# A nanobody loop along the strands of a DUF4354 protein

A methionine on one strand of the target, a DUF4354 domain-containing protein from Enterobacterales, lay against three CDR3 side chains of the starting nanobody. All structures here were computed, and every change in binding is a prediction rather than a measurement.

Target sequence: MKMSYVICSALLALTTISAHASPVKTPDLRIDAFKKEQGALAQRGELLYEVVFDVNVANLQNEDFKMPKSCFILSDEKGNKVVSSGISANLLMHYGGLDSKEGIVMFTSKDKNIYDMSLVRWSSTGCQSNTAKG

Starting nanobody: QVQLVESGGGSVQPGGSLRLSCVVSGYTSIYPIFGWFRQVPGKGLEWVSGINWNDGTTYYADSVKGRFTISQDNAKNTVYLQMNSLKPEDTAMYYCAAFRELDGYFIVSLYWGKGTQVTVSS

Numbering runs sequentially along each chain, not by an antibody scheme. The binder's Arg100, Leu102 and Ile107 met that methionine, target Met106, while the backbone of binder residues 106, 108 and 110 hydrogen-bonded to that of target Ala89, Ile87 and Ser85. Each design was made from and compared with the incumbent, the best design so far. Substitutions always refer to the binder.

## CDR3 against the target's strands

The first design combined Tyr105→Trp and Ser109→Thr. Tyr105 had rested on target Ser88, Asn90, Gly103 and Ile104 and hydrogen-bonded to the backbone of target Glu102; Ser109 had grazed target Ser85 and Gly86. The pair was computed to be strongly unfavorable. Trp105 covered similar ground without the hydrogen bond, Thr109 made little contact, and binder Asp103 stopped packing on target Ile104. The bulky indole may have fitted poorly, though threonine could share the blame.

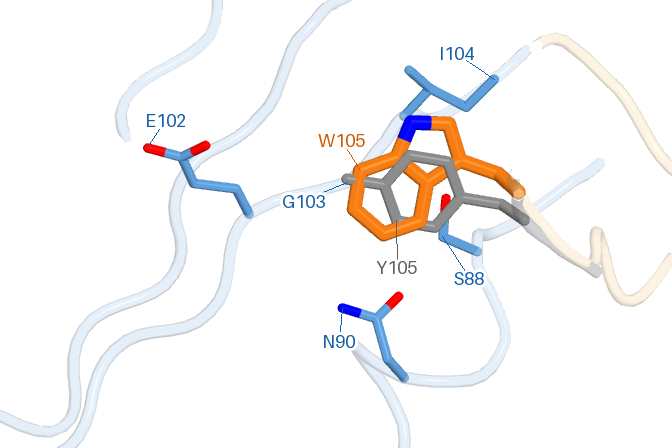
Tyr105→Trp beside target Ser88, Asn90, Glu102, Gly103 and Ile104, with the old side chain gray, the new one orange and target residues blue. Throughout, dashed lines are the polar contacts of just the one model drawn; the text goes by what most predictions agree on, which may be fewer bonds.

Leu102→Tyr came with Ile107→Val. The leucine had touched only target Met106, while the isoleucine had lain across target Gly86, Ile87, Ser88, Ile104 and Met106. By the model this design was more likely to bind, and it became the incumbent. Tyr102 spread over target Lys36, Glu37, Val52, Ile104 and Met106 and hydrogen-bonded to Glu37, while Val107 kept all but the Ile104 contact. A ring with a polar tip suits such a mixed greasy and charged surface, which probably explains the gain.

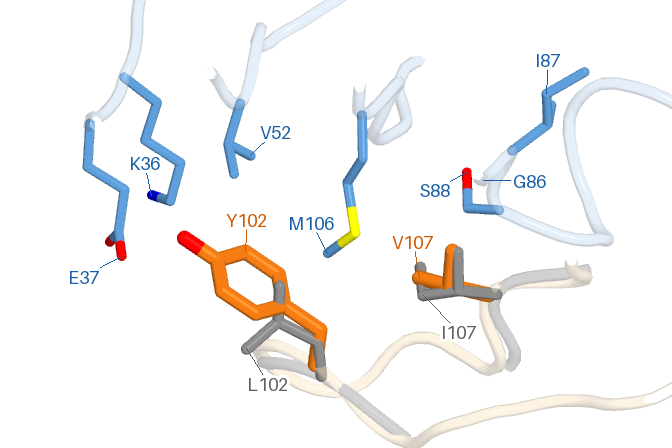
Leu102→Tyr and Ile107→Val with target Lys36, Glu37, Val52, Gly86, Ile87, Ser88 and Met106.

Next were Phe106→Leu, at a residue held to target Ala89 through its backbone, and Ser109→Tyr, at the lightly engaged serine. Predicted binding was essentially unchanged, and the incumbent stayed. Leu106 kept the backbone bond and Tyr109 only brushed target Ser85. Binder Leu110 lost its backbone bond to Ser85 as framework Leu45 gained one to target Leu92. Neither new side chain found much to grip.

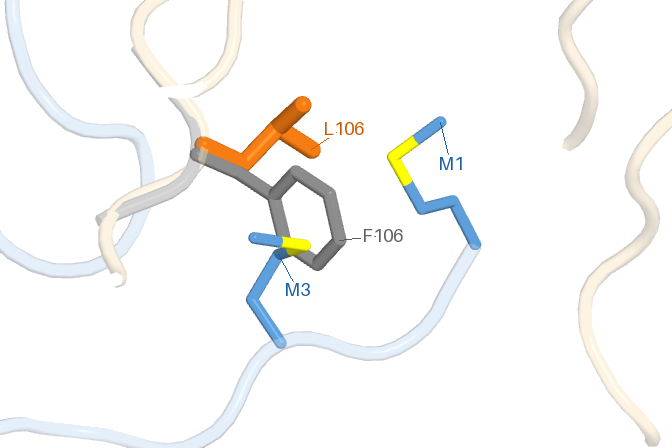
Phe106→Leu with target Met1 and Met3.

Tyr105→Ser removed the ring lying between target Ser88 and Ile104, and Leu110→Tyr replaced a residue that packed on target Ser85 and paired with its backbone. The model judged the result less likely to bind. Ser105 had no lasting contact, whereas Tyr110 reached target Cys71, Cys127 and Gln128, hydrogen-bonding to the backbone of the last two. Those additions apparently could not repay the vacated surface at 105.

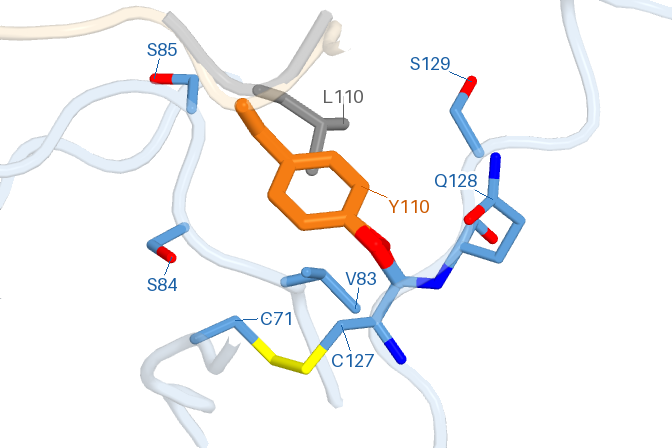
Leu110→Tyr with target Cys71, Val83, Ser84, Ser85, Cys127, Gln128 and Ser129.

Asn54→Asp altered a CDR2 residue that stood clear of the target, and Val107→Ile restored the original side chain over target Gly86 to Ser88 and Met106. The computed effect was neutral, so neither was kept. Asp54 remained unengaged, and Ile107 regained target Ile104. Valine and isoleucine thus seemed interchangeable, pointing to Tyr102 as the source of the earlier gain.

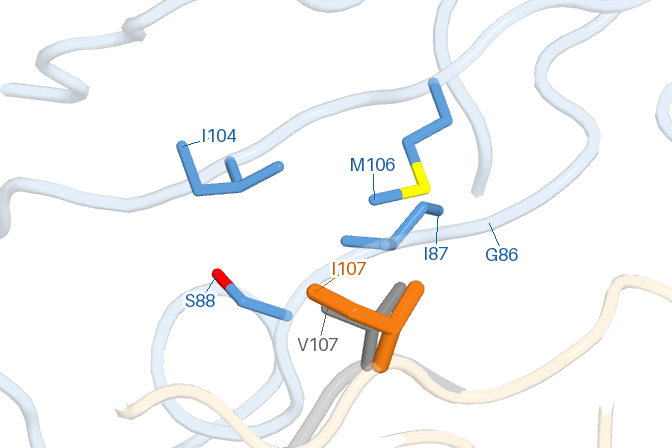
Val107→Ile with target Gly86, Ile87, Ser88, Ile104 and Met106.

## CDR1 and its CDR3 neighbors

Tyr27→Asp changed a CDR1 residue that skimmed target Arg44, and Tyr102→Trp enlarged the ring hydrogen-bonded to target Glu37. This design was about as likely to bind as the incumbent, by the model, and did not replace it. Asp27 formed a salt bridge with Arg44. Trp102 kept the packing but not the hydrogen bond, and binder Tyr105 lost its hold on target Asn90 and Glu102. Gains and losses may have cancelled.

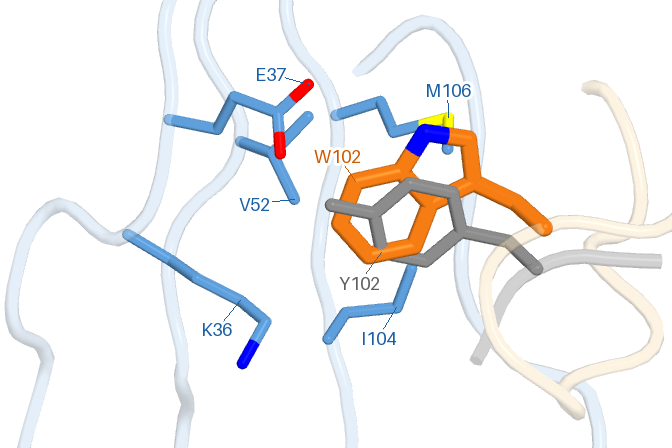
Tyr102→Trp with target Lys36, Glu37, Val52, Ile104 and Met106.

Tyr31→Leu took away a hydrogen bond to the backbone of target Ser85, while Val107→Ala shortened the side chain over target Gly86 to Ser88 and Met106. Together they were computed to be highly unfavorable. Leu31 hardly reached Ser85, Ala107 retained only Gly86 and Met106, and binder Leu110 lost its backbone bond. A lone methyl group probably left the center of the interface underfilled.

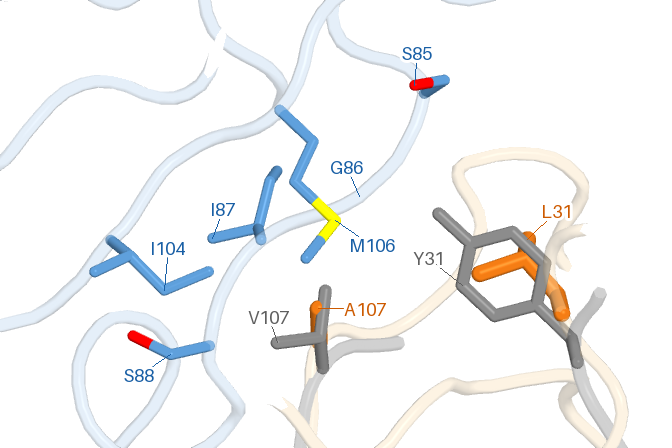
Tyr31→Leu and Val107→Ala with target Ser85, Gly86, Ile87, Ser88, Ile104 and Met106.

Tyr31→Leu was then paired with Tyr27→Arg, replacing the tyrosines at target Ser85 and Arg44 respectively. By the model, binding became less likely. Neither new residue held a contact, and arginine is an awkward neighbor for another arginine. The smaller penalty than in the preceding design suggested that Ala107 had carried a cost of its own.

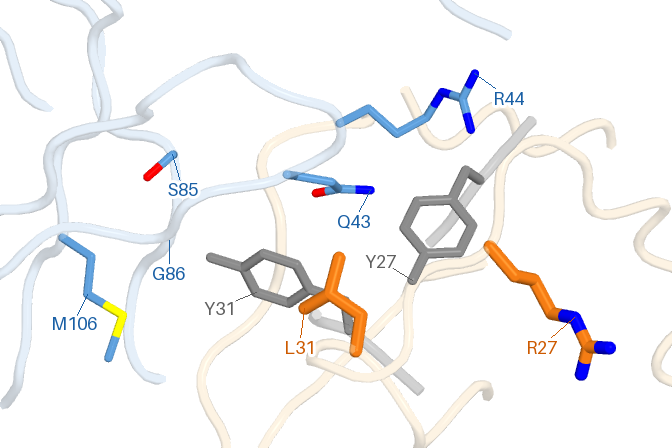
Tyr27→Arg and Tyr31→Leu with target Gln43, Arg44, Ser85, Gly86 and Met106.

Another design joined Tyr31→Ile with Ser109→Arg, both near target Ser85, which the tyrosine had hydrogen-bonded and the serine had only brushed. The computed change was unfavorable. Arg109 supplied its own hydrogen bond to the Ser85 backbone, but Ile31 fell out of contact. Replacing the bond was seemingly not enough, so the reach of the ring at 31 may have mattered.

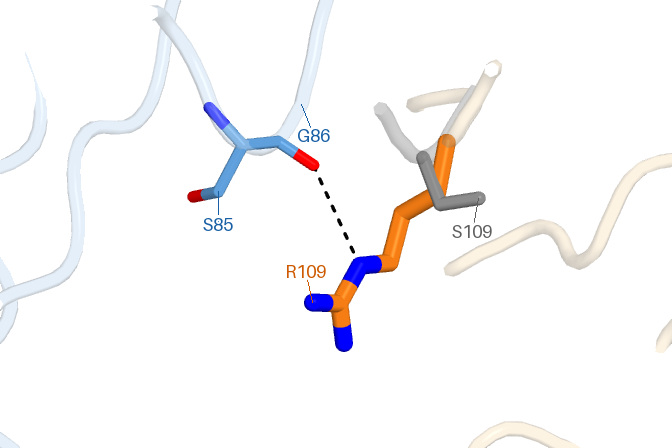
Ser109→Arg with target Ser85 and Gly86.

Arg100→His was tested with Phe106→Asn. The arginine had formed a salt bridge with target Glu50 and leaned on target Met106; the phenylalanine had offered its backbone to target Ala89. The model rated this design less likely to bind. His100 still touched Met106 and Asn106 kept the backbone bond, but the salt bridge vanished, as did the hydrogen bonds from binder Tyr31 and Tyr105. Histidine, shorter and mostly uncharged, was probably a poor partner for the glutamate.

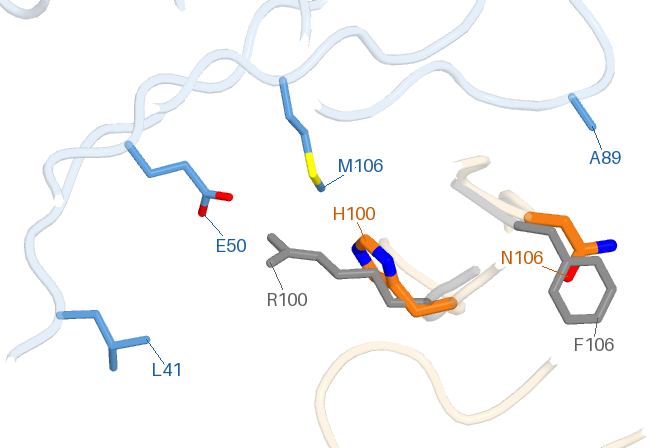
Arg100→His and Phe106→Asn with target Leu41, Glu50, Ala89 and Met106.

Tyr31→Gln and Tyr102→Trp exchanged the tyrosines bonded to target Ser85 and Glu37. This combination was computed to be unfavorable. Gln31 made no stable contact, Trp102 no longer touched Glu37, and binder Tyr105 again let go of target Asn90 and Glu102. Since Trp102 had appeared in a neutral design, suspicion fell more on glutamine, although Asp27 might have masked a cost there.

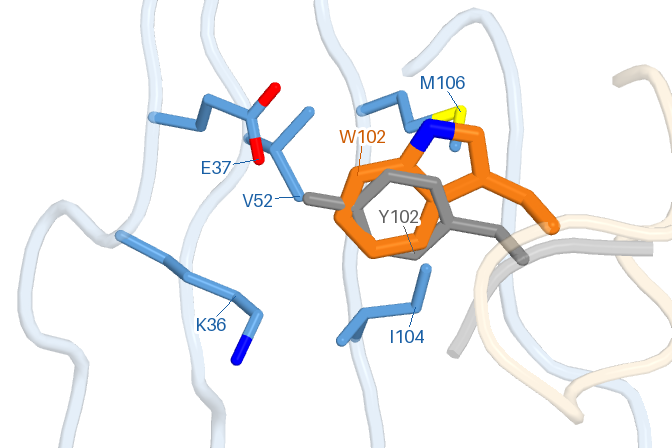
Tyr102→Trp with target Lys36, Glu37, Val52, Ile104 and Met106.

Ile30→Thr changed a residue in faint contact with target Leu41 and Gln43, and Phe106→Arg changed the backbone partner of target Ala89. The design came out less likely to bind in the model. Thr30 lost contact, while Arg106 preserved the backbone bond. So small a difference in contacts did not explain the result.

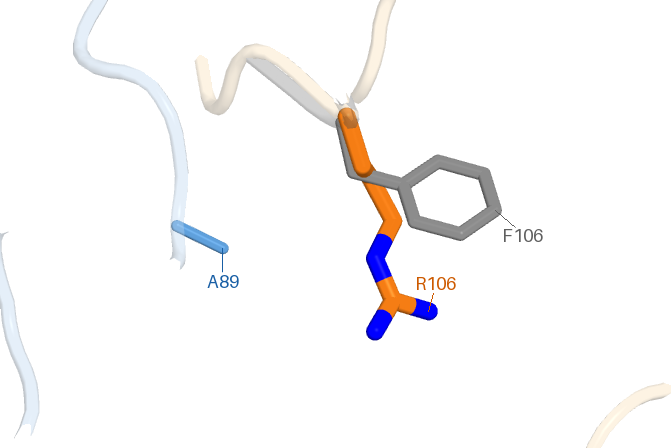
Phe106→Arg with target Ala89.

## The backbone pairing and its flanks

Val107→Trp and Leu110→Trp placed large rings where valine had covered target Gly86 to Ser88 and Met106, and where leucine had met target Ser85. The prediction was severely unfavorable. No reliable bound arrangement emerged, so contacts could not be assigned. Crowding at the enclosed position 107 was a plausible but unproven cause.

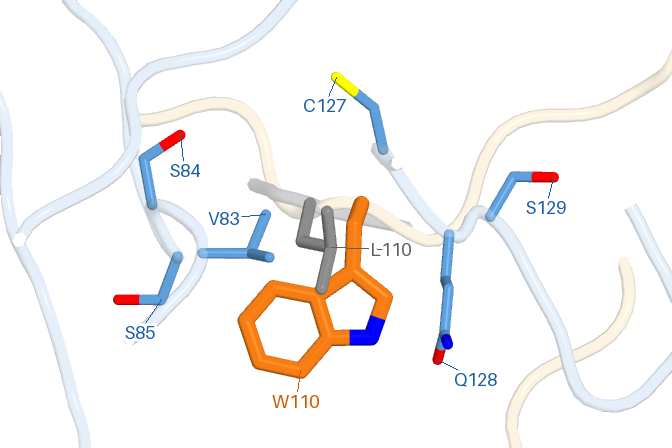
Leu110→Trp with target Val83, Ser84, Ser85, Cys127, Gln128 and Ser129.

Val108→Ala and Leu110→Asp altered the residues whose backbones paired with target Ile87 and Ser85, the leucine also packing on Ser85. These substitutions were computed to be favorable and were carried forward in a new incumbent. Both backbone bonds survived, Asp110 touched and hydrogen-bonded to target Ser129, and framework Phe37 gained contact with target Leu92. A carboxylate plausibly suited this serine-rich edge, although alanine's share could not be separated.

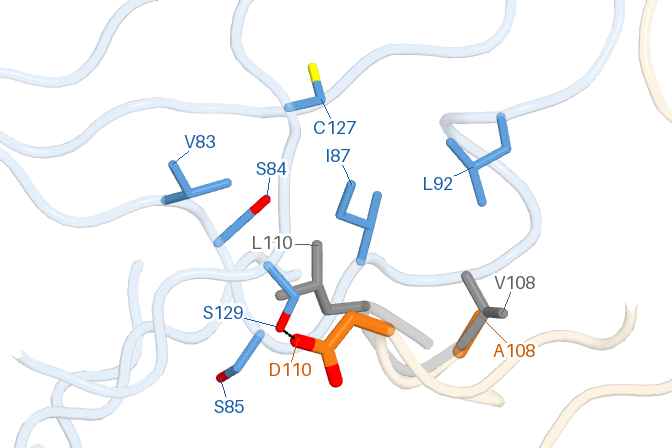
Val108→Ala and Leu110→Asp with target Val83, Ser84, Ser85, Ile87, Leu92, Cys127 and Ser129.

Tyr27→Met changed a residue by then out of contact, while Tyr105→Leu replaced the ring on target Ser88, Asn90 and Glu102 to Ile104. The model saw no appreciable difference, and the incumbent stood. Met27 bonded through its backbone to target Arg44, and Leu105 kept only Ser88 and Ile104. Moderate hydrophobic cover of those two residues may have sufficed, unless the new bond offset a loss.

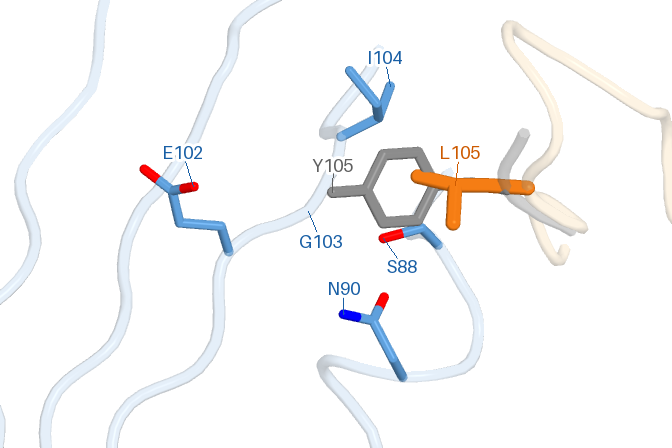
Tyr105→Leu with target Ser88, Asn90, Glu102, Gly103 and Ile104.

The same tyrosine was changed in Tyr105→Arg, accompanied by Ser109→Thr at the glancing contact with target Ser85 and Gly86. Binding was less likely, by the model. Arg105 touched target Ser88 and Ile104 and kept the hydrogen bond to the target Glu102 backbone, while Thr109 behaved like serine. Binder Ile30 and Tyr31 lost their contacts. A flexible, charged chain may have suited the patch poorly, but threonine had now appeared in two setbacks.

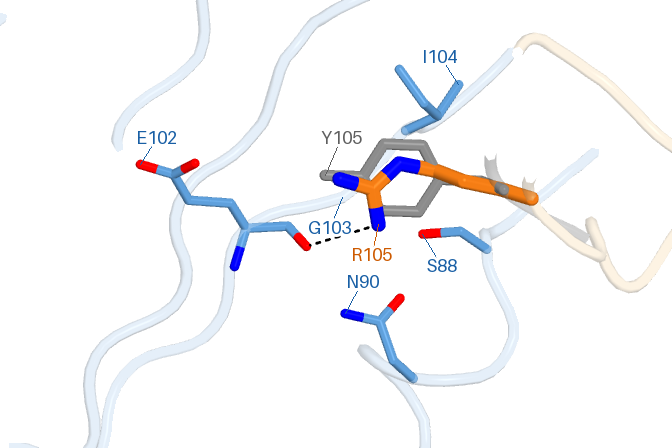
Tyr105→Arg with target Ser88, Asn90, Glu102, Gly103 and Ile104.

Tyr31→Trp was combined with Phe106→Leu, at the residues hydrogen-bonded to the backbones of target Ser85 and Ala89. The computed outcome was favorable, and both entered the incumbent. Trp31 packed on Ser85 in place of the hydrogen bond, Leu106 kept its backbone bond, and framework Trp47 left target Met93. Leu106 had earlier been part of a neutral design, so the broad indole was the likelier contributor.

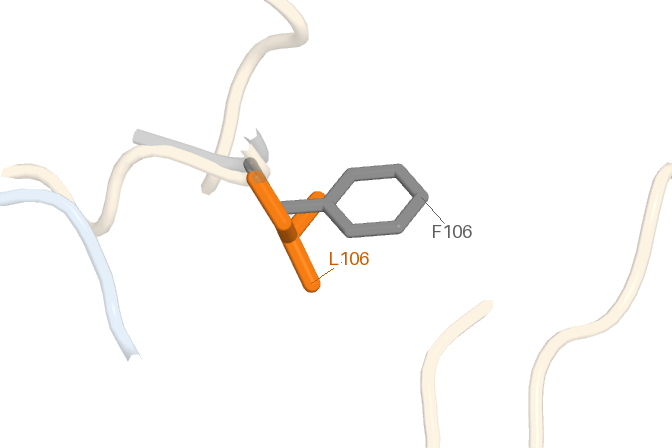
Phe106→Leu, with no target residue near enough to be drawn.

## The interface as a whole

That last design was the best overall, carrying Tyr31→Trp, Leu102→Tyr, Phe106→Leu, Ile107→Val, Val108→Ala and Leu110→Asp. It was predicted to be far more likely to bind than the starting nanobody, with a confidently modelled interface.

Final nanobody: QVQLVESGGGSVQPGGSLRLSCVVSGYTSIWPIFGWFRQVPGKGLEWVSGINWNDGTTYYADSVKGRFTISQDNAKNTVYLQMNSLKPEDTAMYYCAAFREYDGYLVASDYWGKGTQVTVSS

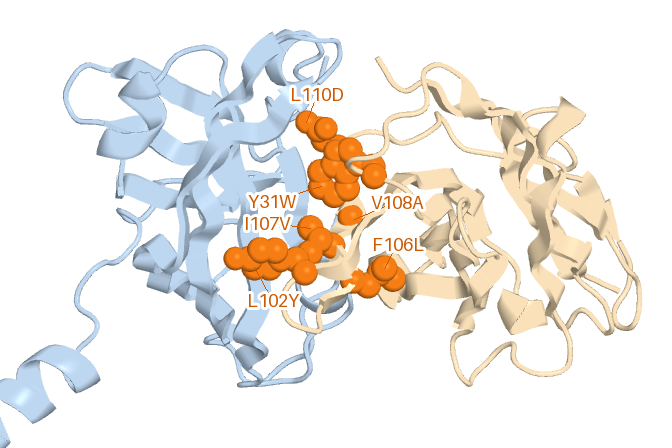
The final complex, with the target pale blue, the binder pale orange and side chains that differ from the start as orange spheres.

The predictions favored a CDR3 whose backbone at 106, 108 and 110 paired with target Ala89, Ile87 and Ser85. Around it they favored valine or isoleucine at 107, tyrosine at 102 spanning target Met106 and Glu37, and arginine at 100 facing target Glu50. Position 105 did best with tyrosine, perhaps leucine, and 31 with an aromatic ring against target Ser85. Alanine at 108 and aspartate at 110 were favored together, though the aspartate's bond to target Ser129 did not persist in the final model. Binder Asp103 formed a salt bridge with target Lys36, despite lying near the like charge of target Asp54, and framework Phe37, Leu45 and Trp112 completed the packing.

With the caution that substitutions always came in pairs, the predictions argued against alanine or tryptophan at 107, against serine, arginine or tryptophan at 105, against nonaromatic residues at 31, and against giving up the charge at 100.